A phenylalanine in a loop is the landmark of this site on a MarR family transcriptional regulator from Kineococcus. The rest of the site is mostly helical and hydrophobic, with a few charged residues. All structures and binding outcomes here were computed, not measured.

Target sequence: MTTAPETAPTARPGAAELPGARSEADVIAVDPVTGSELGRLTLQAGLKVISVLDAAAGEVGLLASDLRALYLLQVVGSQNAGELAKRMFVPQSCVTLIADRLQKRDLLSRARDPRDGRRVVLTITAEGRGVLEAAAVLVRAELRSFFAPLSAAHAQELAVLLGRVVVPGSGEEHAAPPA

Starting binder, a 65-residue minibinder: MTRFEKMLEDLKENEPKLYEIIKAFEKGFKEYWKENGDPDDEELYNKLIFKPGSQLMTAYHIANL

Predicted structure:
């Protein structure tokens, strides 16, 4: 039978409104989208954001884990491999490999702890801070490009909706009149 | 506790906004796993969720430098 063709051509309603008692916000949730569908879309968006990080790391000749280590050395400060491994949630052997790779590129240095010469302290270098900043610029630029297909209004709506989902109750609405 | 769970506990205590973002990612990964993974293979699940979770956290932190 021919139900498919006429269904598709006549699905172009004449406008931005759909019949219903709901507001414009209901257009986004016209069908009761299950948590599983929203979960899948969220995962897909997250994977695209992750690809941005991988691309930025590649542009500066690094892996995402290398950038994580440099980030932590910058914001937390100098630390030994065990401390960094704890903060990265990885085995210390992973940090040793990362540190070796970063030291070869002069992005971090190893020095003996002046209080305990048996401990080795990892410190981000000026070159490492420069690479981390270059990666941050690339990530921000790629994220802008990734969301560029959205209009400013849709990007704002998306930001509001995502904010409600990821931080429940933190969106106090700032005098929003919910009632 | 898995590496991912340790990461979540740390975020819950120290960065509640990022915690909620990574929890949303976890929810999406569970749904992906139901359709594409082996529900009986917890070891593979735990191995596969950590890397993208950590990368998402890293992207968030680096974007906000």
């Amino acid at each position: 039978m021919t139900t498919a063709p006429e269904t598709a051509p006549t699905a172009r309603p004449g406008a931005a409104e759909l019949p219903g008692a709901r507001s414009e916000a209901d257009v986004i949730a016209v069908d009761p989208v299950t948590g599983s569908e929203l979960g899948r879309l969220t995962l897909q968006a997250g994977l695209k954001v992750i690809s941005v990080l991988d691309a930025a790391a590649g542009e500066v000749g690094l892996l995402a884990s290398d950038l994580r280590a440099l980030y932590l050395l910058q914001v937390v400060g100098s630390q030994n491999a065990g401390e960094l491994a704890k903060r990265m949630f990885v085995p210390q052997s992973c940090v040793t490999l990362i540190a070796d790779r970063l030291q070869k590129r002069d992005l971090l240095s190893r020095a003996r702890d002046p209080r305990d010469g048996r401990r080795v302290v990892l410190t981000i270098t000026a070159e490492g801070r420069g690479v981390l900043e270059a990666a941050a610029v690339l990530v921000r630029a790629e994220l802008r490009s990734f969301f560029a297909p959205l209009s400013a209004a849709h990007a704002q709506e998306l930001a509001v909706l995502l904010g409600r989902v990821v931080v429940p109750g933190s969106g106090e609405e700032h005098a929003a009149p919910p009632a | 506790m898995t590496r991912f769970e340790k990461m979540l506990e740390d975020l819950k205590e120290n960065e509640p906004k990022l915690y909620e973002i990574i929890k949303a990612f976890e929810k999406g990964f569970k749904e992906y796993w139901k359709e594409n993974g082996d529900p009986d293979d917890e070891e593979l699940y735990n191995k596969l969720i950590f890397k993208p979770g950590s990368q998402l956290m890293t992207a968030y932190h680096i974007a906000n430098l």

The binder's first helix lay against that phenylalanine, target F89. Its second ran past target L43 and V166, and its third reached from target I50 to R68 and L132. The starting design served as the first lead.

## Candidate 1: E20N+E31H

In the binder's second helix, E20 lay against target V166, V167 and P168, and E31 against target S36. Introducing E20N+E31H produced a large loss in predicted binding. The complex could not be modelled reliably, leaving the cause unclear, and both mutations were dropped.

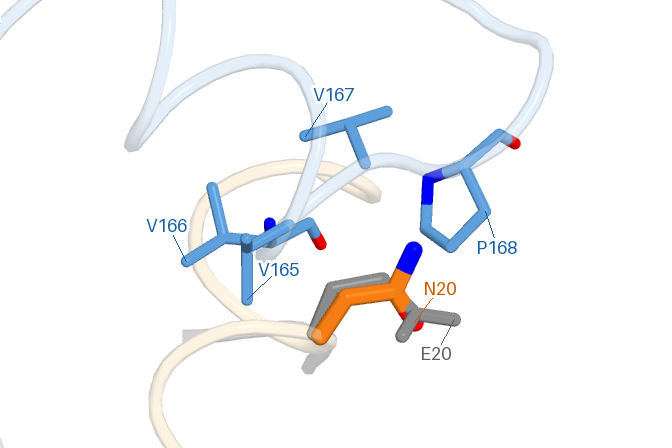
E20N overlaid on the earlier pose near target V165 to P168, with the old side chain gray, the new one orange and target residues blue. Dashes in these pictures mark polar contacts in a single prediction; the text follows the consensus of the predictions, so the two can differ.

## Candidate 2: F50Y

Binder F50, in the third helix, rested on target F89 and V90. Compared with the current lead, F50Y was computed to weaken binding. The tyrosine hydrogen-bonded to the backbone of target M88, but the F89 and V90 contacts disappeared, as did binder R3's contact with F89. The polar bond probably did not repay the lost hydrophobic packing, and F50 stayed.

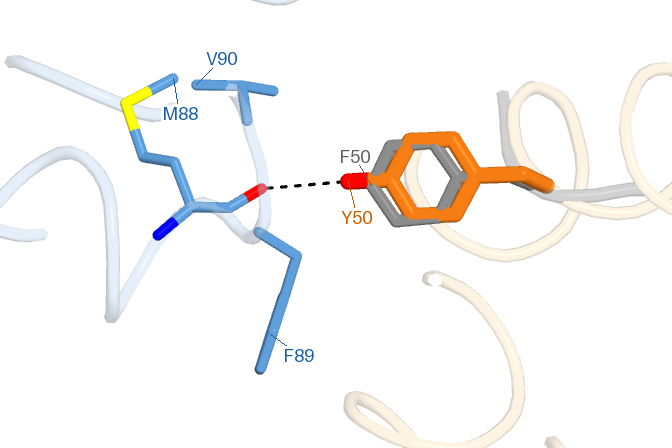
F50Y beside target M88, F89 and V90.

## Candidate 3: D10Y+E20K

Binder D10, in the first helix, touched target F89, while E20 met target V166 to P168. Together, D10Y+E20K shifted predicted binding favorably and became the current lead. Y10 still met F89, and K20 kept V166 and V167. An aromatic ring plausibly suits F89 better than a carboxylate, and lysine may suit the acidic stretch just beyond P168, although no salt bridge appeared. Neither mutation was tested alone.

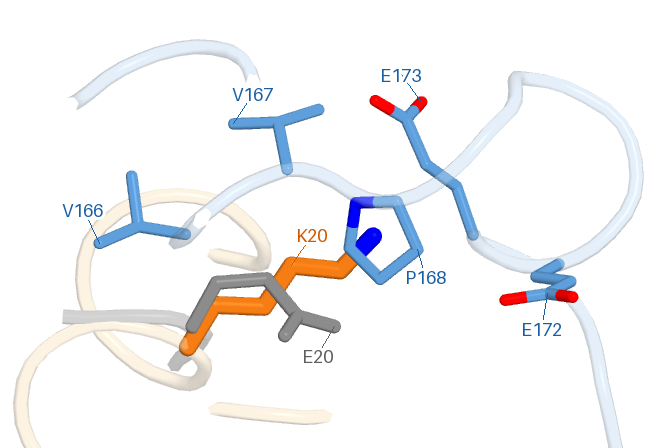
E20K near target V166, V167, P168, E172 and E173.

## Candidate 4: K20R+M57K

Binder K20 lay on target V166 and V167, and third-helix M57 against target R68. With K20R+M57K, predicted binding fell sharply. No dependable pose emerged, and the pair was discarded. Lysine beside R68 could be repelled, but the arginine at position 20 may also have contributed.

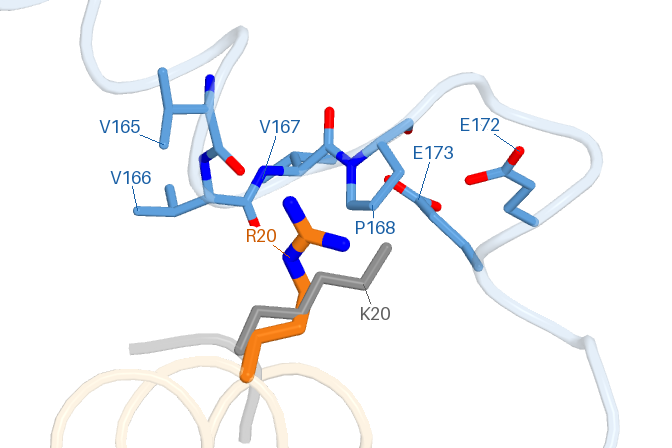
K20R overlaid on the earlier pose near target V165 to P168, E172 and E173.

## Candidate 5: M7F

Binder M7 was another first-helix contact for target F89. Judged against the current lead, M7F greatly diminished predicted binding. The binder could no longer be placed with confidence. A rigid ring may not fit where flexible methionine did, so M7 was retained.

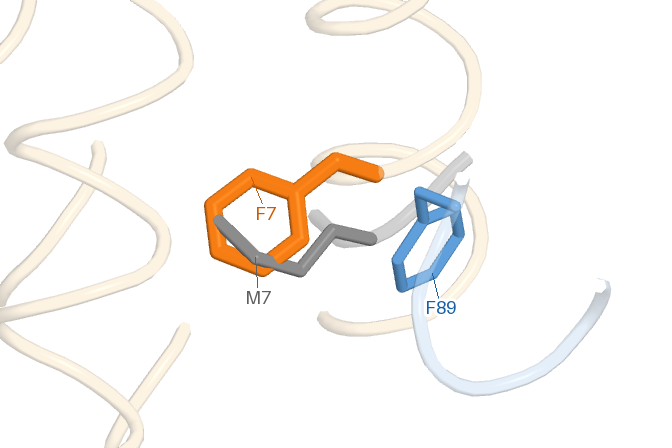
M7F beside target F89.

## Candidate 6: F29M

Binder F29, in the second helix, only grazed target L43. In a word, the prediction for F29M was better. Methionine settled against L43, and that fuller hydrophobic contact may explain the gain. This candidate became the current lead.

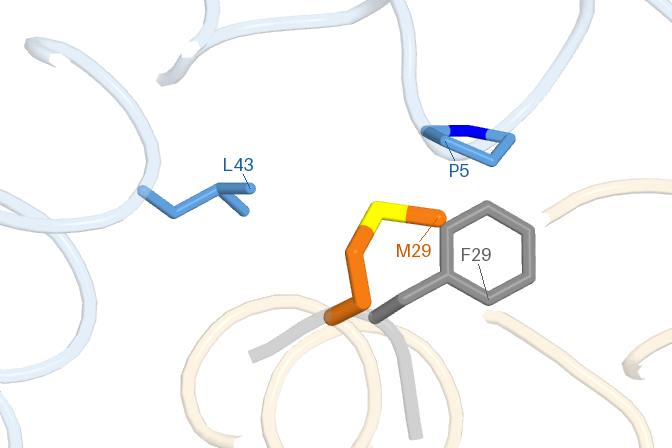
F29M near target P5 and L43.

## Candidate 7: P52L

Binder P52, in the third helix, made only marginal contact with target I50. Introduced into the current lead, P52L produced a predicted gain in binding and was carried forward. Leucine lay against both target L47 and I50. Elsewhere, binder K23 gained target V166, while binder R3 slipped from F89. The longer side chain probably covered hydrophobic surface that proline could not reach.

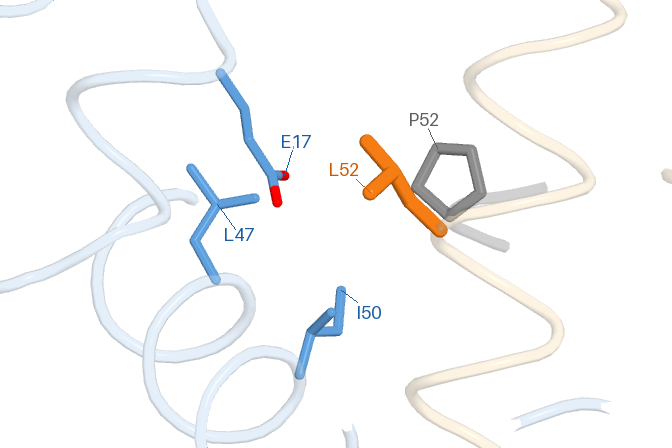
P52L near target E17, L47 and I50.

## Candidate 8: R3K+F25M

Binder R3 skimmed target F89, V90 and P91, while second-helix F25 sat across target L43, G46, L47 and I50. The computed outcome of R3K+F25M was strongly negative. K3 reached F89, but M25 held no consistent target contact. Losing the ring over the shallow surface at G46 is the likelier cause, though it was not isolated. Neither mutation was kept.

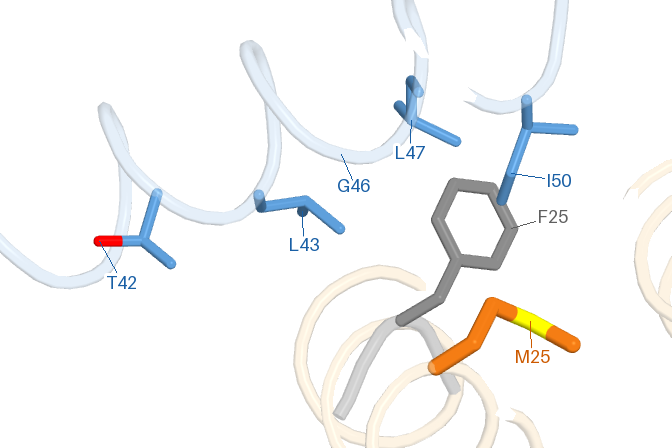
F25M near target T42, L43, G46, L47 and I50.

## Candidate 9: F25Y+A63H

Binder F25 covered that same patch, and third-helix A63 lightly brushed target V139, R140 and L143. Placed in the current lead, F25Y+A63H shifted predicted binding very unfavorably and was set aside. H63 engaged those residues and hydrogen-bonded to the R140 backbone, but Y25 kept only L43. The pose moved, and binder K23, L52 and I62 lost target V166, L47 and V139, respectively. Either a hydroxyl on the hydrophobic patch or extra bulk at position 63 could have displaced the binder.

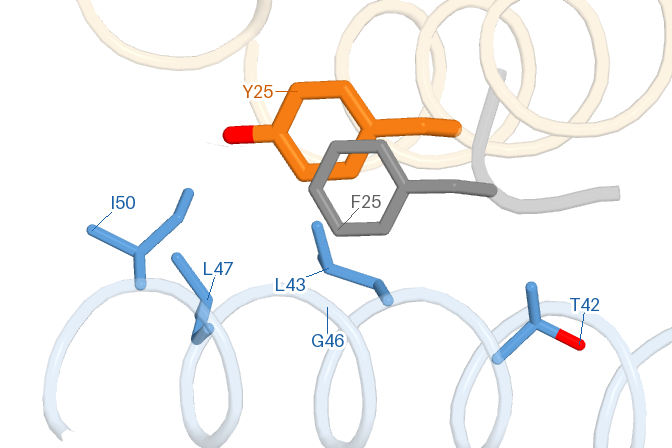
F25Y near target T42, L43, G46, L47 and I50.

## Candidate 10: N36S+Q55L

Binder N36 had no lasting target contact, whereas third-helix Q55 touched target I50 and hydrogen-bonded to D54. For N36S+Q55L, the predicted change in binding was a decrease. S36 also stayed out of contact, and L55 met target I50 and L53 but could not bond to D54. That missing bond probably mattered, although an indirect effect of N36S remains possible. The current lead stood.

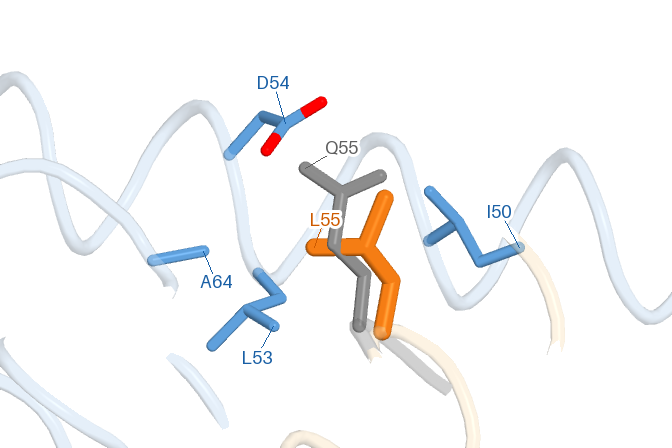
Q55L near target I50, L53, D54 and A64.

## Candidate 11: G28K+L52Y

Binder G28, in the second helix, was barely within reach of target G39 and L43, while L52 rested on target L47 and I50. Against the current lead, G28K+L52Y conferred weaker predicted binding and was not adopted. K28 met target G39, T42 and L43. Y52 kept leucine's partners, added target L18 and hydrogen-bonded to the G14 backbone. However, binder K23, A59 and I62 lost target V166, L53 and V139, respectively, suggesting that the added bulk disturbed the fit elsewhere.

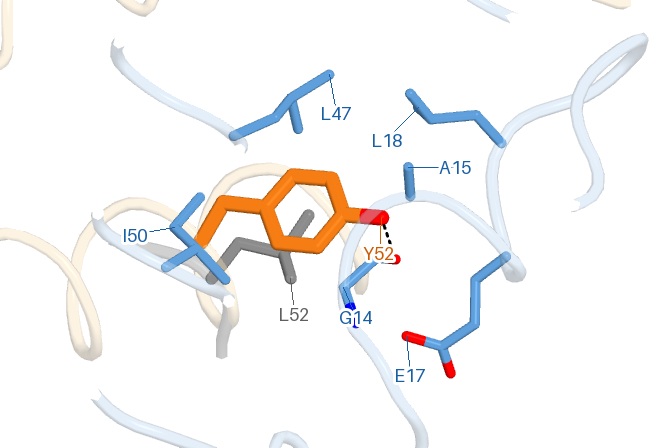
L52Y near target G14, A15, E17, L18, L47 and I50.

## Candidate 12: K27R+L56E

Binder K27, in the second helix, just reached target V165, and third-helix L56 lay on target V49 and I50. The prediction for K27R+L56E was essentially neutral. R27 hydrogen-bonded to the V165 backbone, E56 kept leucine's partners, and binder T58 gained a hydrogen bond to target R68. Contacts with target L47, L53 and V139 were lost elsewhere, so gains and losses may have cancelled. The current lead was unchanged.

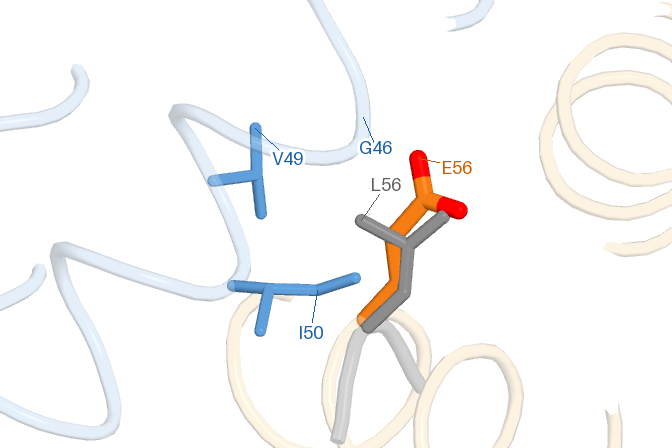
L56E near target G46, V49 and I50.

## Candidate 13: M29F

Binder M29 sat against target L43. Restoring the original residue with M29F produced no real change in predicted binding. This time phenylalanine also made full contact with L43, so methionine's earlier advantage may have depended on the surrounding design, which now included L52. M29 was retained.

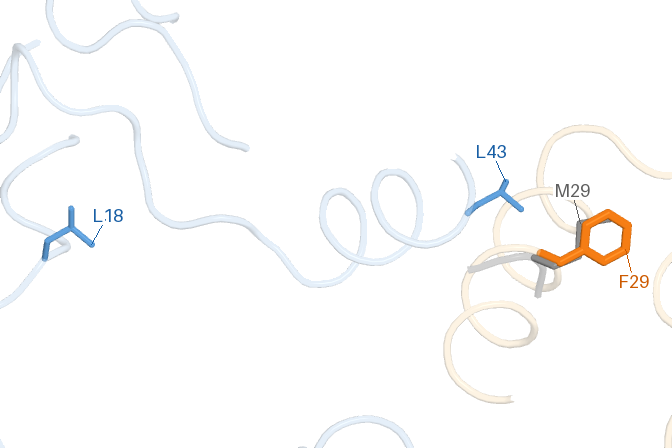
M29F near target L18 and L43.

## Candidate 14: I62A

Binder I62, late in the third helix, nestled among target L67, L132, A136 and V139. Computed against the current lead, I62A was strongly negative for binding. No trustworthy pose remained. Alanine presumably left this hydrophobic pocket unfilled, and I62 stayed.

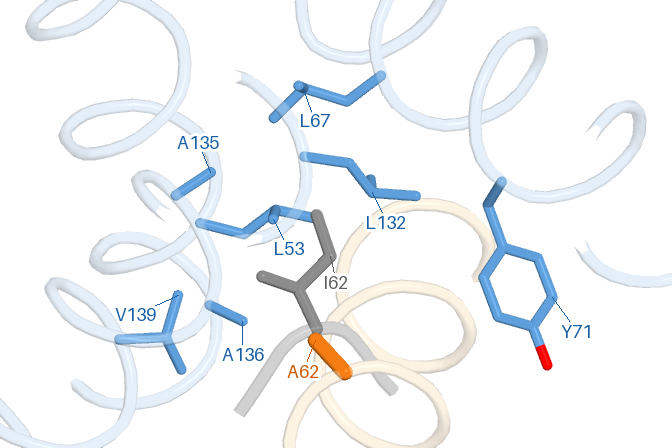
I62A among target L53, L67, Y71, L132, A135, A136 and V139.

## Candidate 15: M29R

Binder M29 again started against target L43. M29R shifted predicted binding unfavorably and was dropped. Arginine still touched L43, and binder I21 gained target V166, but binder K23 lost V166 and I62 lost target V139. A charged group probably suits this spot less well than either hydrophobic residue.

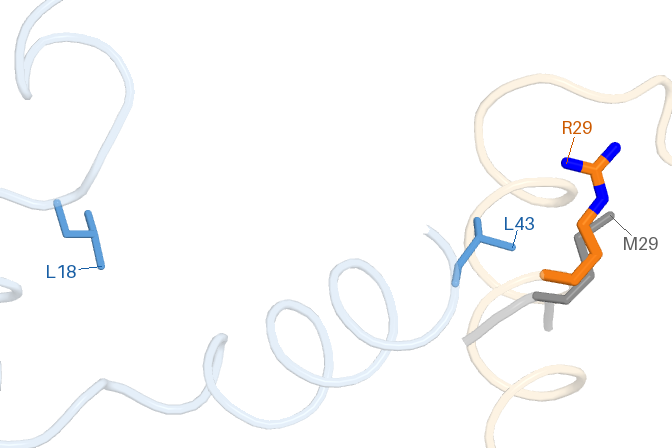
M29R near target L18 and L43.

## What the target wants

The best design was candidate 7, carrying D10Y+E20K+F29M+P52L. Its interface was modelled with confidence, and its predicted binding was far better than the starting design's.

Final binder: MTRFEKMLEYLKENEPKLYKIIKAFEKGMKEYWKENGDPDDEELYNKLIFKLGSQLMTAYHIANL

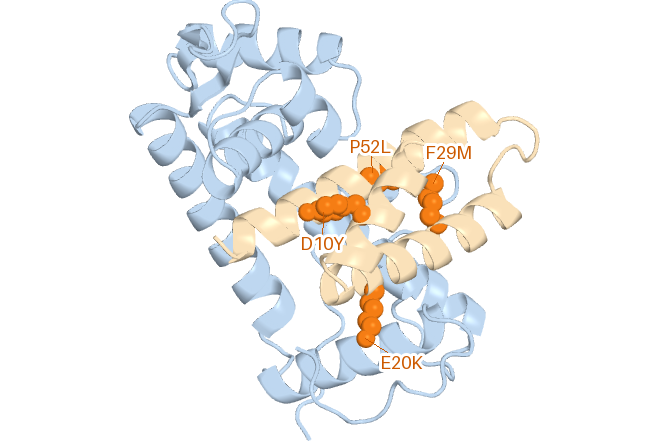
The final complex, with the target pale blue, the binder pale orange and the side chains that differ from the start as orange spheres.

The predictions favored well-fitted hydrophobic side chains at several patches. Binder I62 filled the pocket formed by target L67, L132, A136 and V139, and M7 and F50 flanked target F89. Along the target helix from L43 to I50, they favored leucine at binder position 52, methionine or phenylalanine at 29 and, on evidence from paired mutations, phenylalanine at 25. Binder Y10 and K20 were favored as a pair.

Among polar contacts, binder Q55's hydrogen bond to target D54 appeared worth preserving. The bonds from binder H61 to target R68 and from binder L65 to target R140 persisted in the final design but were never tested directly.

The predictions argued against shrinking binder position 62, or placing phenylalanine at 7, tyrosine at 50 or arginine at 29. Lysine facing target R68 remained suspect. New hydrogen bonds to the target backbone brought no net predicted gain in candidates that also gave up existing hydrophobic contacts.